Shaping a minibinder against a Microbacterium polyketide cyclase

A tryptophan in a loop was the most distinctive residue at this site, its broad ring accompanied by small valines and alanines in other loop positions and by helical arginines. The target was a Microbacterium protein annotated as polyketide cyclase / dehydrase and lipid transport, possibly just one domain of it.

Target sequence: MLGSSVEVHVDRESVAAGDDVVSHAAVVRVRRGARLSAVIEQVSPDVRVAGWSWVVKVDGVTAAVWSVDHGVQLLIADRRVTQKSVTILFRYFLQIDPVWLFARLEQGARPNREALRAEYQAR

The starting binder, a helical miniprotein of 93 residues: MTIEQLLVELFELVPRGPMTPAAIRRIEELFRRLDRKMAALDRRLRREERRYAAAGDAARLAEVRRFQSDLRDVGWSVGLAAEQFERRKRAAQ

Co-folded model of the target and the binder:
Amino acid sequence: MLGSSVEVHVDRESVAAGDDVVSHAAVVRVRRGARLSAVIEQVSPDVRVAGWSWVVKVDGVTAAVWSVDHGVQLLIADRRVTQKSVTILFRYFLQIDPVWLFARLEQGARPNREALRAEYQAR
Amino acid sequence: MTIEQLLVELFELVPRGPMTPAAIRRIEELFRRLDRKMAALDRRLRREERRYAAAGDAARLAEVRRFQSDLRDVGWSVGLAAEQFERRKRAAQ
């Protein structure tokens, strides 16, 4: 029988090309049964700059786009999180527009920042 | 100021900040600081690339090359911010 909380092992990429000296990794406890969208929002990055976009991986699966202005835009079902632990990574996608980015990922684009930045610039 | 702090401040100020003479001078100083720090990071990453290539450390070499790619992407973003800043300066004159 699992306890009343889920351990979220959360991290984010550097916005500064790895120049950071501070780890961004943390363990955050969330309510067992919370919706995936609520969990992602709860552990979202402290760097909150309008126009910056983030691709969210949940247990290795590309699950969402997150941004200050649009919140969680899910690419998978908004399931309840009931497992003992979950791993969430916020991948920094620069100022690629979050709505455009979400649409491209919905269309099956691979979540490759360099390629999507080039597509975004060409549009 | 770290690269992260400079980026956060610039991306808040350039799109919507005031364009008074004092604000313009502040933004210009932030860009100069950022340019210096990004150049220093680039030099560090090139040294690390040479070191790990010579050592045959494929895993660390791949990580350094990922950071070099990230730095190019950040450079692109900074270039866009600099263009926006120039447009806003012109509009304010």
């Amino acid at each position: 029988m699992l306890g009343s909380s889920v351990e979220v092992h959360v991290d984010r990429e550097s916005v500064a090309a790895g120049d950071d000296v501070v780890s961004h990794a943390a363990v955050v406890r969330v309510r067992r049964g919370a919706r995936l969208s609520a969990v992602i929002e709860q552990v979202s990055p402290d760097v909150r700059v309008a126009g910056w976009s983030w691709v969210v991986k949940v247990d290795g699966v590309t699950a969402a786009v997150w941004s200050v202005d649009h919140g969680v835009q899910l690419l998978i079902a908004d399931r309840r999180v009931t497992q003992k632990s979950v791993t969430i990574l916020f991948r920094y996608f620069l100022q690629i527009d979050p709505v455009w980015l979400f649409a491209r990922l919905e269309q099956g684009a691979r979540p490759n920042r360099e390629a999507l930045r080039a597509e975004y610039q060409a549009r | 100021m770290t690269i992260e702090q400079l980026l956060v401040e610039l991306f808040e100020l350039v799109p919507r900040g005031p364009m008074t003479p004092a604000a313009i001078r502040r933004i210009e100083e932030l860009f100069r600081r950022l340019d210096r720090k990004m150049a220093a990071l680039d030099r560090r990453l090139r040294r690390e690339e040479r070191r790990y290539a010579a050592a045959g450390d494929a895993a660390r070499l791949a990580e350094v090359r990922r950071f070099q790619s990230d730095l190019r992407d950040v450079g692109w973003s900074v270039g866009l911010a600099a263009e926006q800043f120039e447009r806003r300066k012109r509009a304010a004159q």

All structures and binding outcomes here came from computation, and none was measured. Each trial applied one or more swaps to the binder and was compared with the working design, the best one up to that point.

Trial 1. Together, p.Phe11Trp and p.Glu12Ile in helix 1 were predicted to impair binding severely. Binder Phe11 had rested against target Trp52 and Gln95, while Glu12 only grazed Arg48 and Val49. The variant could not be placed reliably. The larger ring may have been hard to accommodate, but either swap could have been responsible.

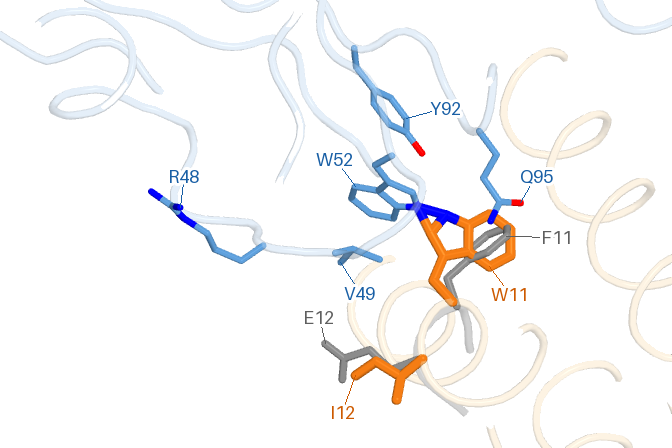
The p.Phe11Trp and p.Glu12Ile swaps near target Val49, Trp52 and Gln95, with old side chains gray, new ones orange and target residues blue. The close-ups each come from a single predicted structure, whose polar contacts are dashed; the text follows the consensus of the predictions, so the two can differ.

Trial 2. In helix 3, p.Asp70Lys was predicted to impair binding. Binder Asp70 had touched target Ala17 and formed a salt bridge with Arg113. Lysine kept only the alanine contact, and its positive charge was probably a poor neighbour for the arginine.

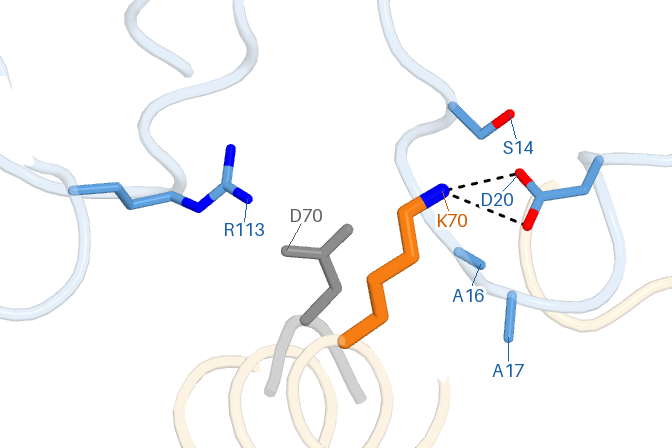
The p.Asp70Lys swap with target Ala17, Asp20 and Arg113.

Trial 3. At the same position, p.Asp70Thr was predicted to impair binding sharply. Threonine still met target Ala17 but replaced the Arg113 salt bridge with a hydrogen bond, and binder Asp73 stopped packing against that arginine. The contacts did not explain why this fared worse than lysine.

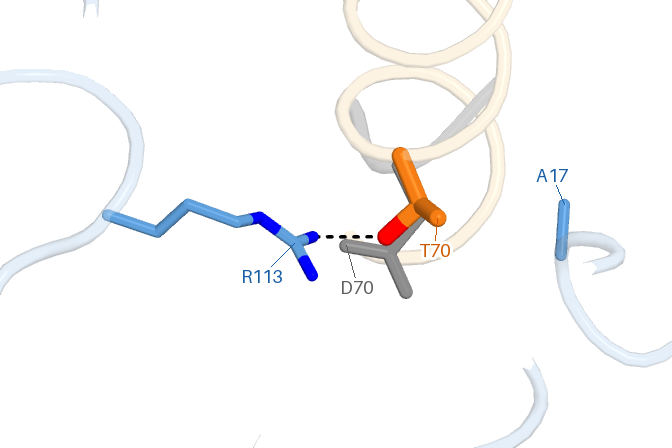
The p.Asp70Thr swap beside target Ala17 and Arg113.

Trial 4. The helix 1 swap p.Glu4Pro was predicted to impair binding greatly. Binder Glu4 had paired with target Arg12 and lain against Val15 and Val47, despite the like charge of nearby Asp20. No dependable complex emerged with proline, which lacks both the charge and the reach of glutamate.

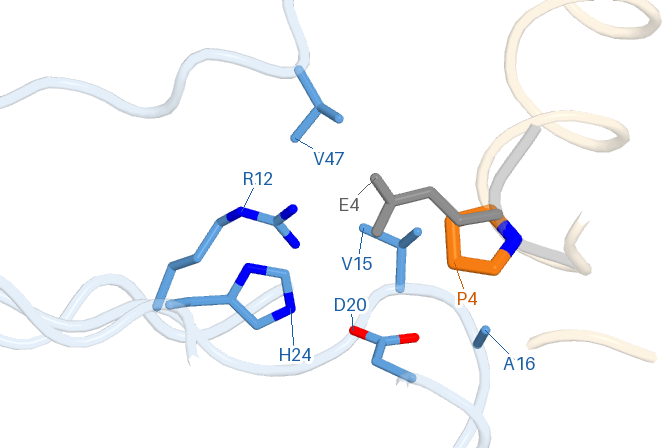
The p.Glu4Pro swap overlaid on the earlier pose, near target Arg12, Val15 and Val47.

Trial 5. Combining p.Glu4Gln with p.Glu12Arg in helix 1 was predicted to impair binding badly, and left the pose uncertain. Glutamine has the length of glutamate but cannot form a salt bridge with target Arg12. The binder's new arginine also brought positive charge to a position near target Arg48, so the cause remained ambiguous.

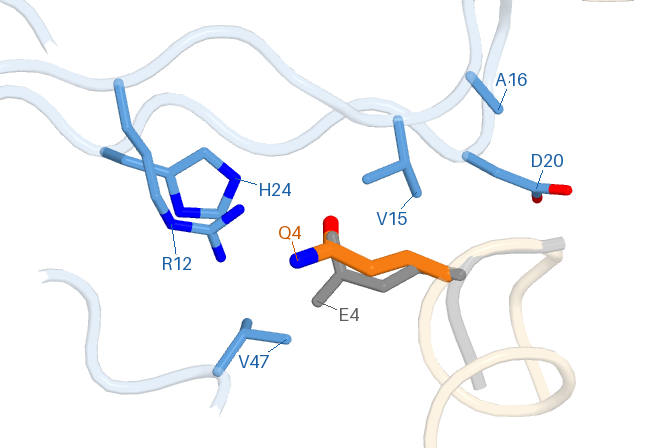
The p.Glu4Gln swap with target Arg12, Val15, Asp20 and Val47.

Trial 6. The helix 1 pair p.Leu7Ile and p.Phe11Ser was predicted to impair binding. Binder residue 7 stayed against target Trp52 but traded Val15 for Ala16. Serine at 11 touched Trp52 without reaching Gln95, and binder Val8 lost the tryptophan. Thinner nonpolar cover around that ring was a plausible cost.

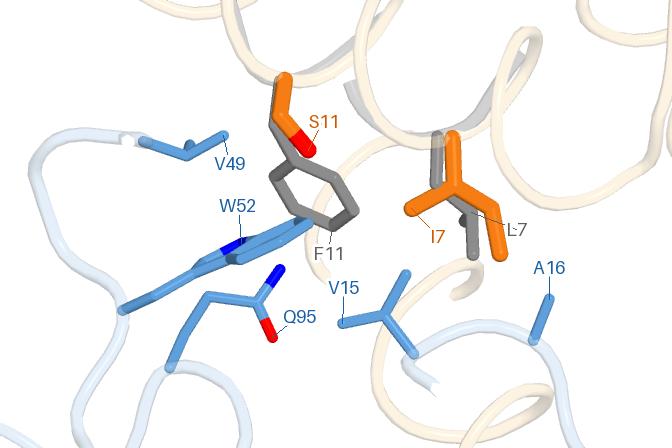
The p.Leu7Ile and p.Phe11Ser swaps around target Val15, Ala16, Trp52 and Gln95.

Trial 7. With p.Phe11Ile in helix 1 and p.Ser77Thr in helix 3, the changes were predicted to impair binding heavily. Both original residues had met target Gln95, binder Ser77 through a hydrogen bond. Branched side chains may have fitted poorly there, but the variant had no trustworthy pose to show it.

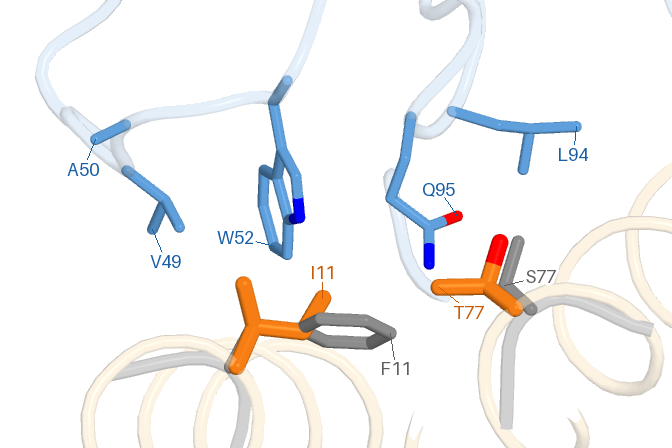
The p.Phe11Ile and p.Ser77Thr swaps overlaid on the earlier pose, near target Trp52, Leu94 and Gln95.

Trial 8. The helix 3 swap p.Phe67Asn was predicted to improve binding. Binder Phe67 had covered target Ala17 and Gly18, whereas asparagine touched only Ala17. A smaller polar group may have suited this loop better, although no new contact accounted for the gain. Asn67 was carried into the working design.

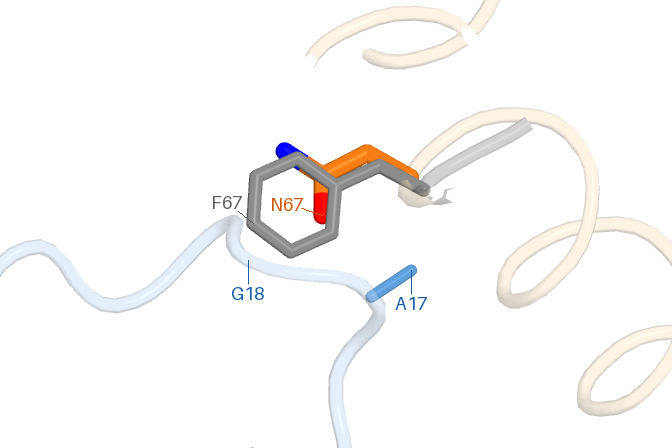
The p.Phe67Asn swap beside target Ala17 and Gly18.

Trial 9. Also in helix 3, p.Asp70Met was predicted to leave binding about the same. Methionine gave up the salt bridge but lay against target Ala17, Tyr92 and Arg113. Its long, neutral side chain apparently made up through packing what lysine and threonine had not. Asp70 stayed.

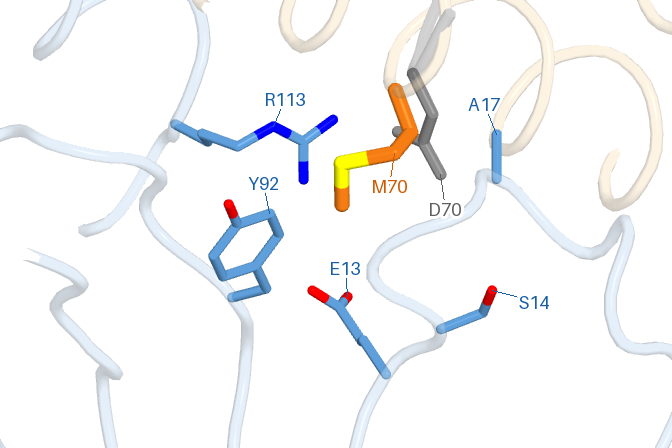
The p.Asp70Met swap among target Ala17, Tyr92 and Arg113.

Trial 10. Shortening a helix 1 side chain with p.Glu4Asp was predicted to impair binding substantially. Aspartate kept the contact with target Val15 but lost Val47 and the Arg12 salt bridge. Since the charge was unchanged, reach appeared to matter.

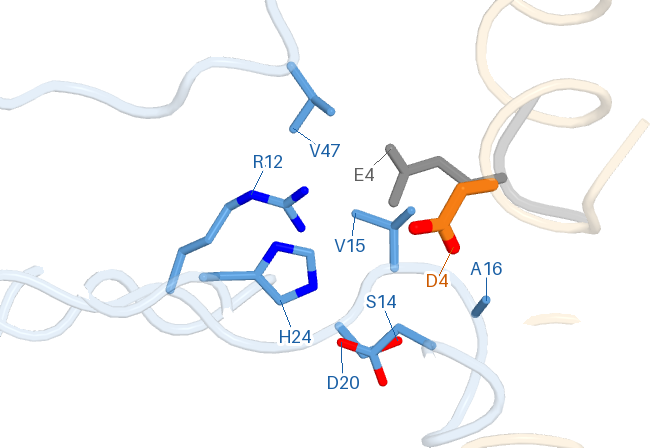
The p.Glu4Asp swap near target Arg12, Val15 and Val47.

Trial 11. On its own, p.Phe11His in helix 1 was predicted to impair binding. Histidine kept target Trp52 and Gln95, added Val49 and hydrogen-bonded to Gln95. Those extra contacts did not pay off, perhaps because a polar ring suited the tryptophan and valine less well than phenylalanine did.

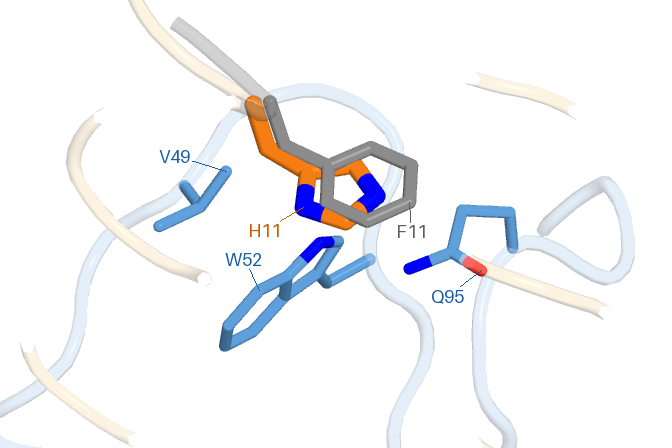
The p.Phe11His swap with target Val49, Trp52 and Gln95.

Trial 12. Made together in helix 1, p.Glu4Arg and p.Leu7Ile were predicted to impair binding drastically. No reliable placement was found. Reversing the charge at binder position 4 may have repelled target Arg12, while isoleucine reshaped a side chain that had met Trp52. Their effects could not be separated.

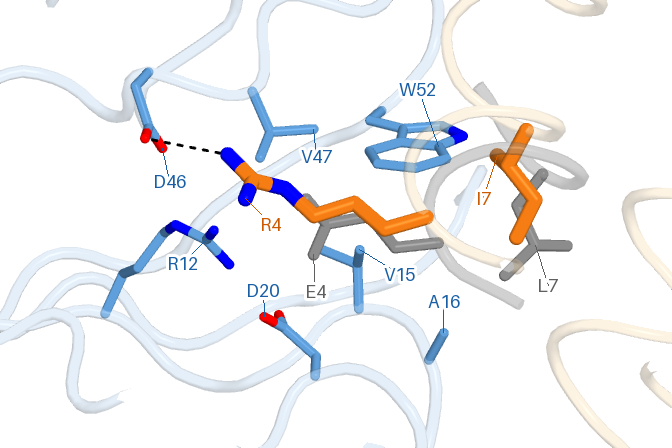
The p.Glu4Arg and p.Leu7Ile swaps near target Arg12, Val15 and Trp52.

Trial 13. Two helix 1 tyrosines, p.Ile3Tyr and p.Phe11Tyr, were predicted to impair binding strongly. Binder residue 3 still touched target Ala16 and Asp19, and residue 11 added Val49 to Trp52 and Gln95. Binder Ser77 and Leu80 also gained contacts with Gln95, so the contacts offered no explanation for the decline.

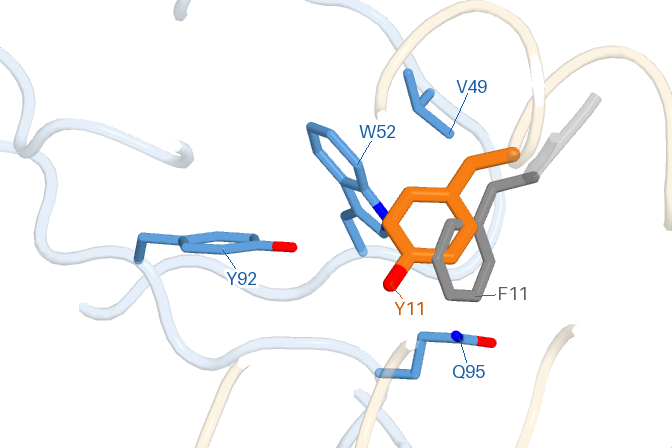
The p.Phe11Tyr swap among target Val49, Trp52, Tyr92 and Gln95.

Trial 14. The helix 1 swap p.Val8Leu was predicted to impair binding. Binder Val8 had sat against target Val49 and Trp52. Leucine kept the tryptophan but met Val47 instead of Val49, suggesting that the longer side chain fitted this spot less neatly.

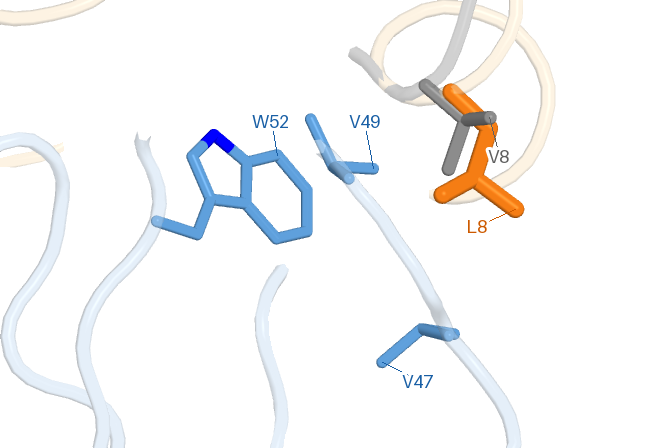
The p.Val8Leu swap beside target Val47, Val49 and Trp52.

Trial 15. In helix 3, p.Leu71Val and p.Val74Asp together were predicted to improve binding. Binder residue 71 remained against target Ala17. Where Val74 had only brushed Val15 and Leu94, aspartate met Ala16 and hydrogen-bonded to the Ala17 backbone, a natural partner for a carboxylate. That bond may have helped, though neither swap was tested alone, and binder Arg44 lost its salt bridge with target Asp19. Both swaps joined the working design.

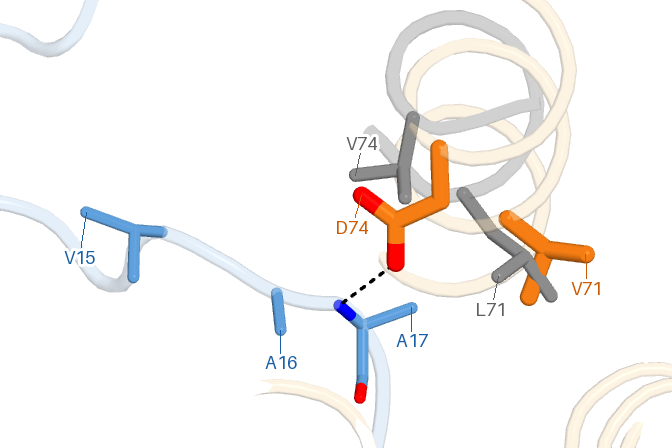
The p.Val74Asp and p.Leu71Val swaps along target Val15, Ala16 and Ala17.

Trial 16. Pairing p.Arg51Glu in helix 2 with p.Asp74Val in helix 3 was predicted to impair binding. Binder residue 51 made no lasting target contact in either form. Valine at 74 lost target Ala16 and the backbone hydrogen bond, and binder Val71 slipped off Ala17. This supported a role for Asp74, though an indirect effect from position 51 remained possible.

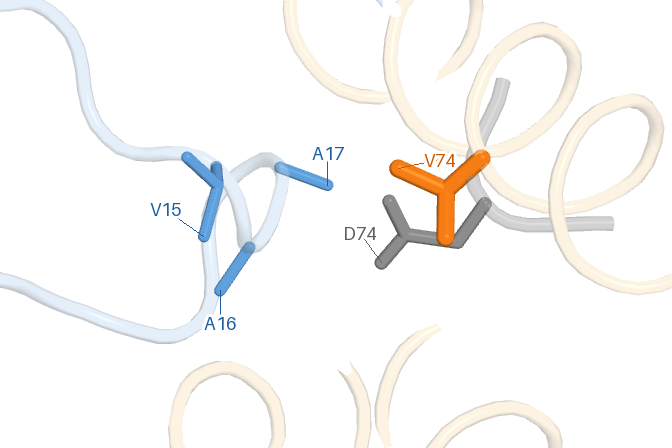
The p.Asp74Val swap next to target Val15, Ala16 and Ala17.

Trial 17. The combination of p.Leu7Phe in helix 1 and p.Arg72Leu in helix 3 was predicted to impair binding. Phenylalanine kept target Trp52 but lost Ala16, and residue 72 gave up a marginal contact with Arg117. Binder Asp74 also left Ala16, and Trp76 lost its hydrogen bond to target Gln121. Contacts gained elsewhere apparently did not compensate.

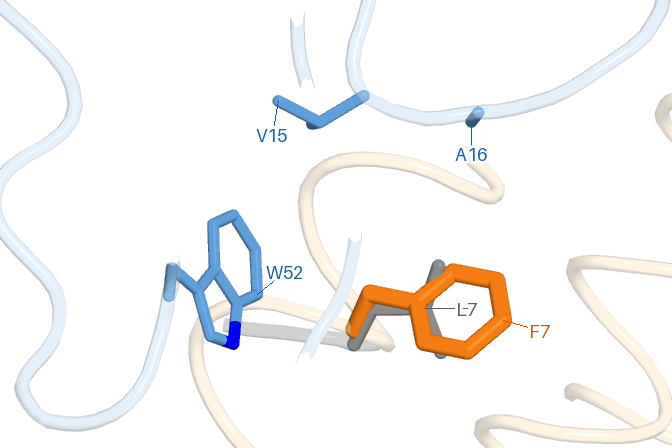
The p.Leu7Phe swap near target Val15, Ala16 and Trp52.

Trial 18. In helix 2, p.Leu41Gly was predicted to impair binding profoundly. Binder Leu41 had rested on target Ala17 and Gly18, and without it the complex could not be modelled with confidence. Glycine removed that nonpolar surface and may also have loosened the helix.

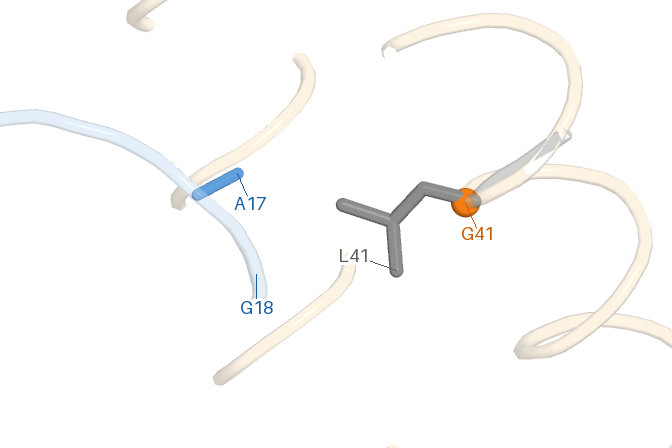
The p.Leu41Gly swap overlaid on the earlier pose, beside target Ala17 and Gly18.

Trial 19. Repeated in the current working design, p.Val8Leu in helix 1 was predicted to impair binding severely. This time no credible pose replaced the one with valine against target Val49 and Trp52. That again suggested limited room, though it did not explain why the penalty had grown.

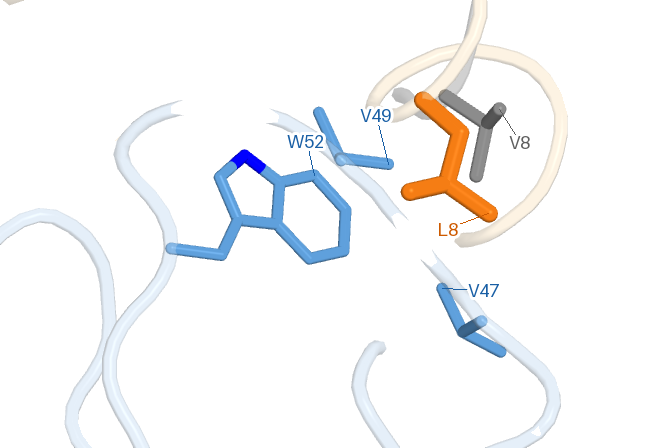
The p.Val8Leu swap overlaid on the earlier pose, near target Val47, Val49 and Trp52.

The best design overall came from trial 15 and carried p.Phe67Asn, p.Leu71Val and p.Val74Asp. It was predicted to bind far better than the start, with a confidently modelled interface.

Final sequence: MTIEQLLVELFELVPRGPMTPAAIRRIEELFRRLDRKMAALDRRLRREERRYAAAGDAARLAEVRRNQSDVRDDGWSVGLAAEQFERRKRAAQ

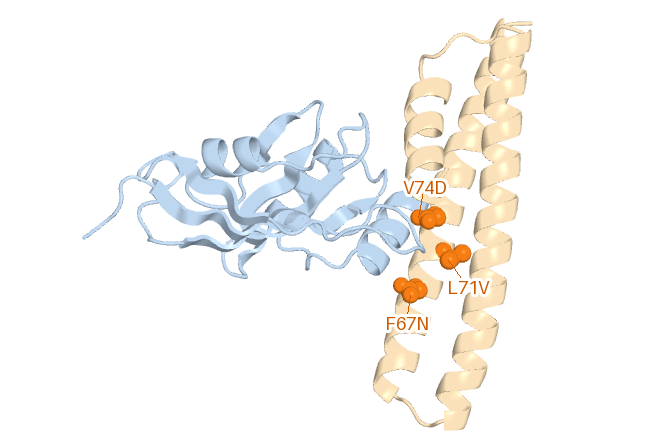
The whole final complex, with the target pale blue, the binder pale orange and side chains that differ from the start as orange spheres.

Around target Trp52, the predictions favored nonpolar side chains of particular sizes: binder Leu7, Val8 and Phe11. Single swaps argued against a longer residue at 8 or a polar ring at 11, while the evidence at 7 came only from pairs. Glutamate was favored over everything tried at position 4, although the final model showed it against target Val15 without a clear Arg12 salt bridge.

Along the target loop from Ala16 to Gly18, the predictions favored leucine over glycine at binder position 41, asparagine over phenylalanine at 67, and Val71 together with an Asp74 that could hydrogen-bond to the backbone. Facing target Arg113, position 70 did as well with aspartate as with methionine, while lysine and threonine were choices to avoid.

The rest of the modelled interface rested on binder Ile3 against target Ala16, Asp73 paired with Arg113 and Arg117, Trp76 lying across Leu94, Gln95, Arg117 and Tyr120 and bonding to Gln121, and Ser77 bonding to Gln95. None of these was varied alone. Overall, the predictions favored close nonpolar fit at the target's tryptophan, acids at its helical arginines and a polar partner for its loop backbone.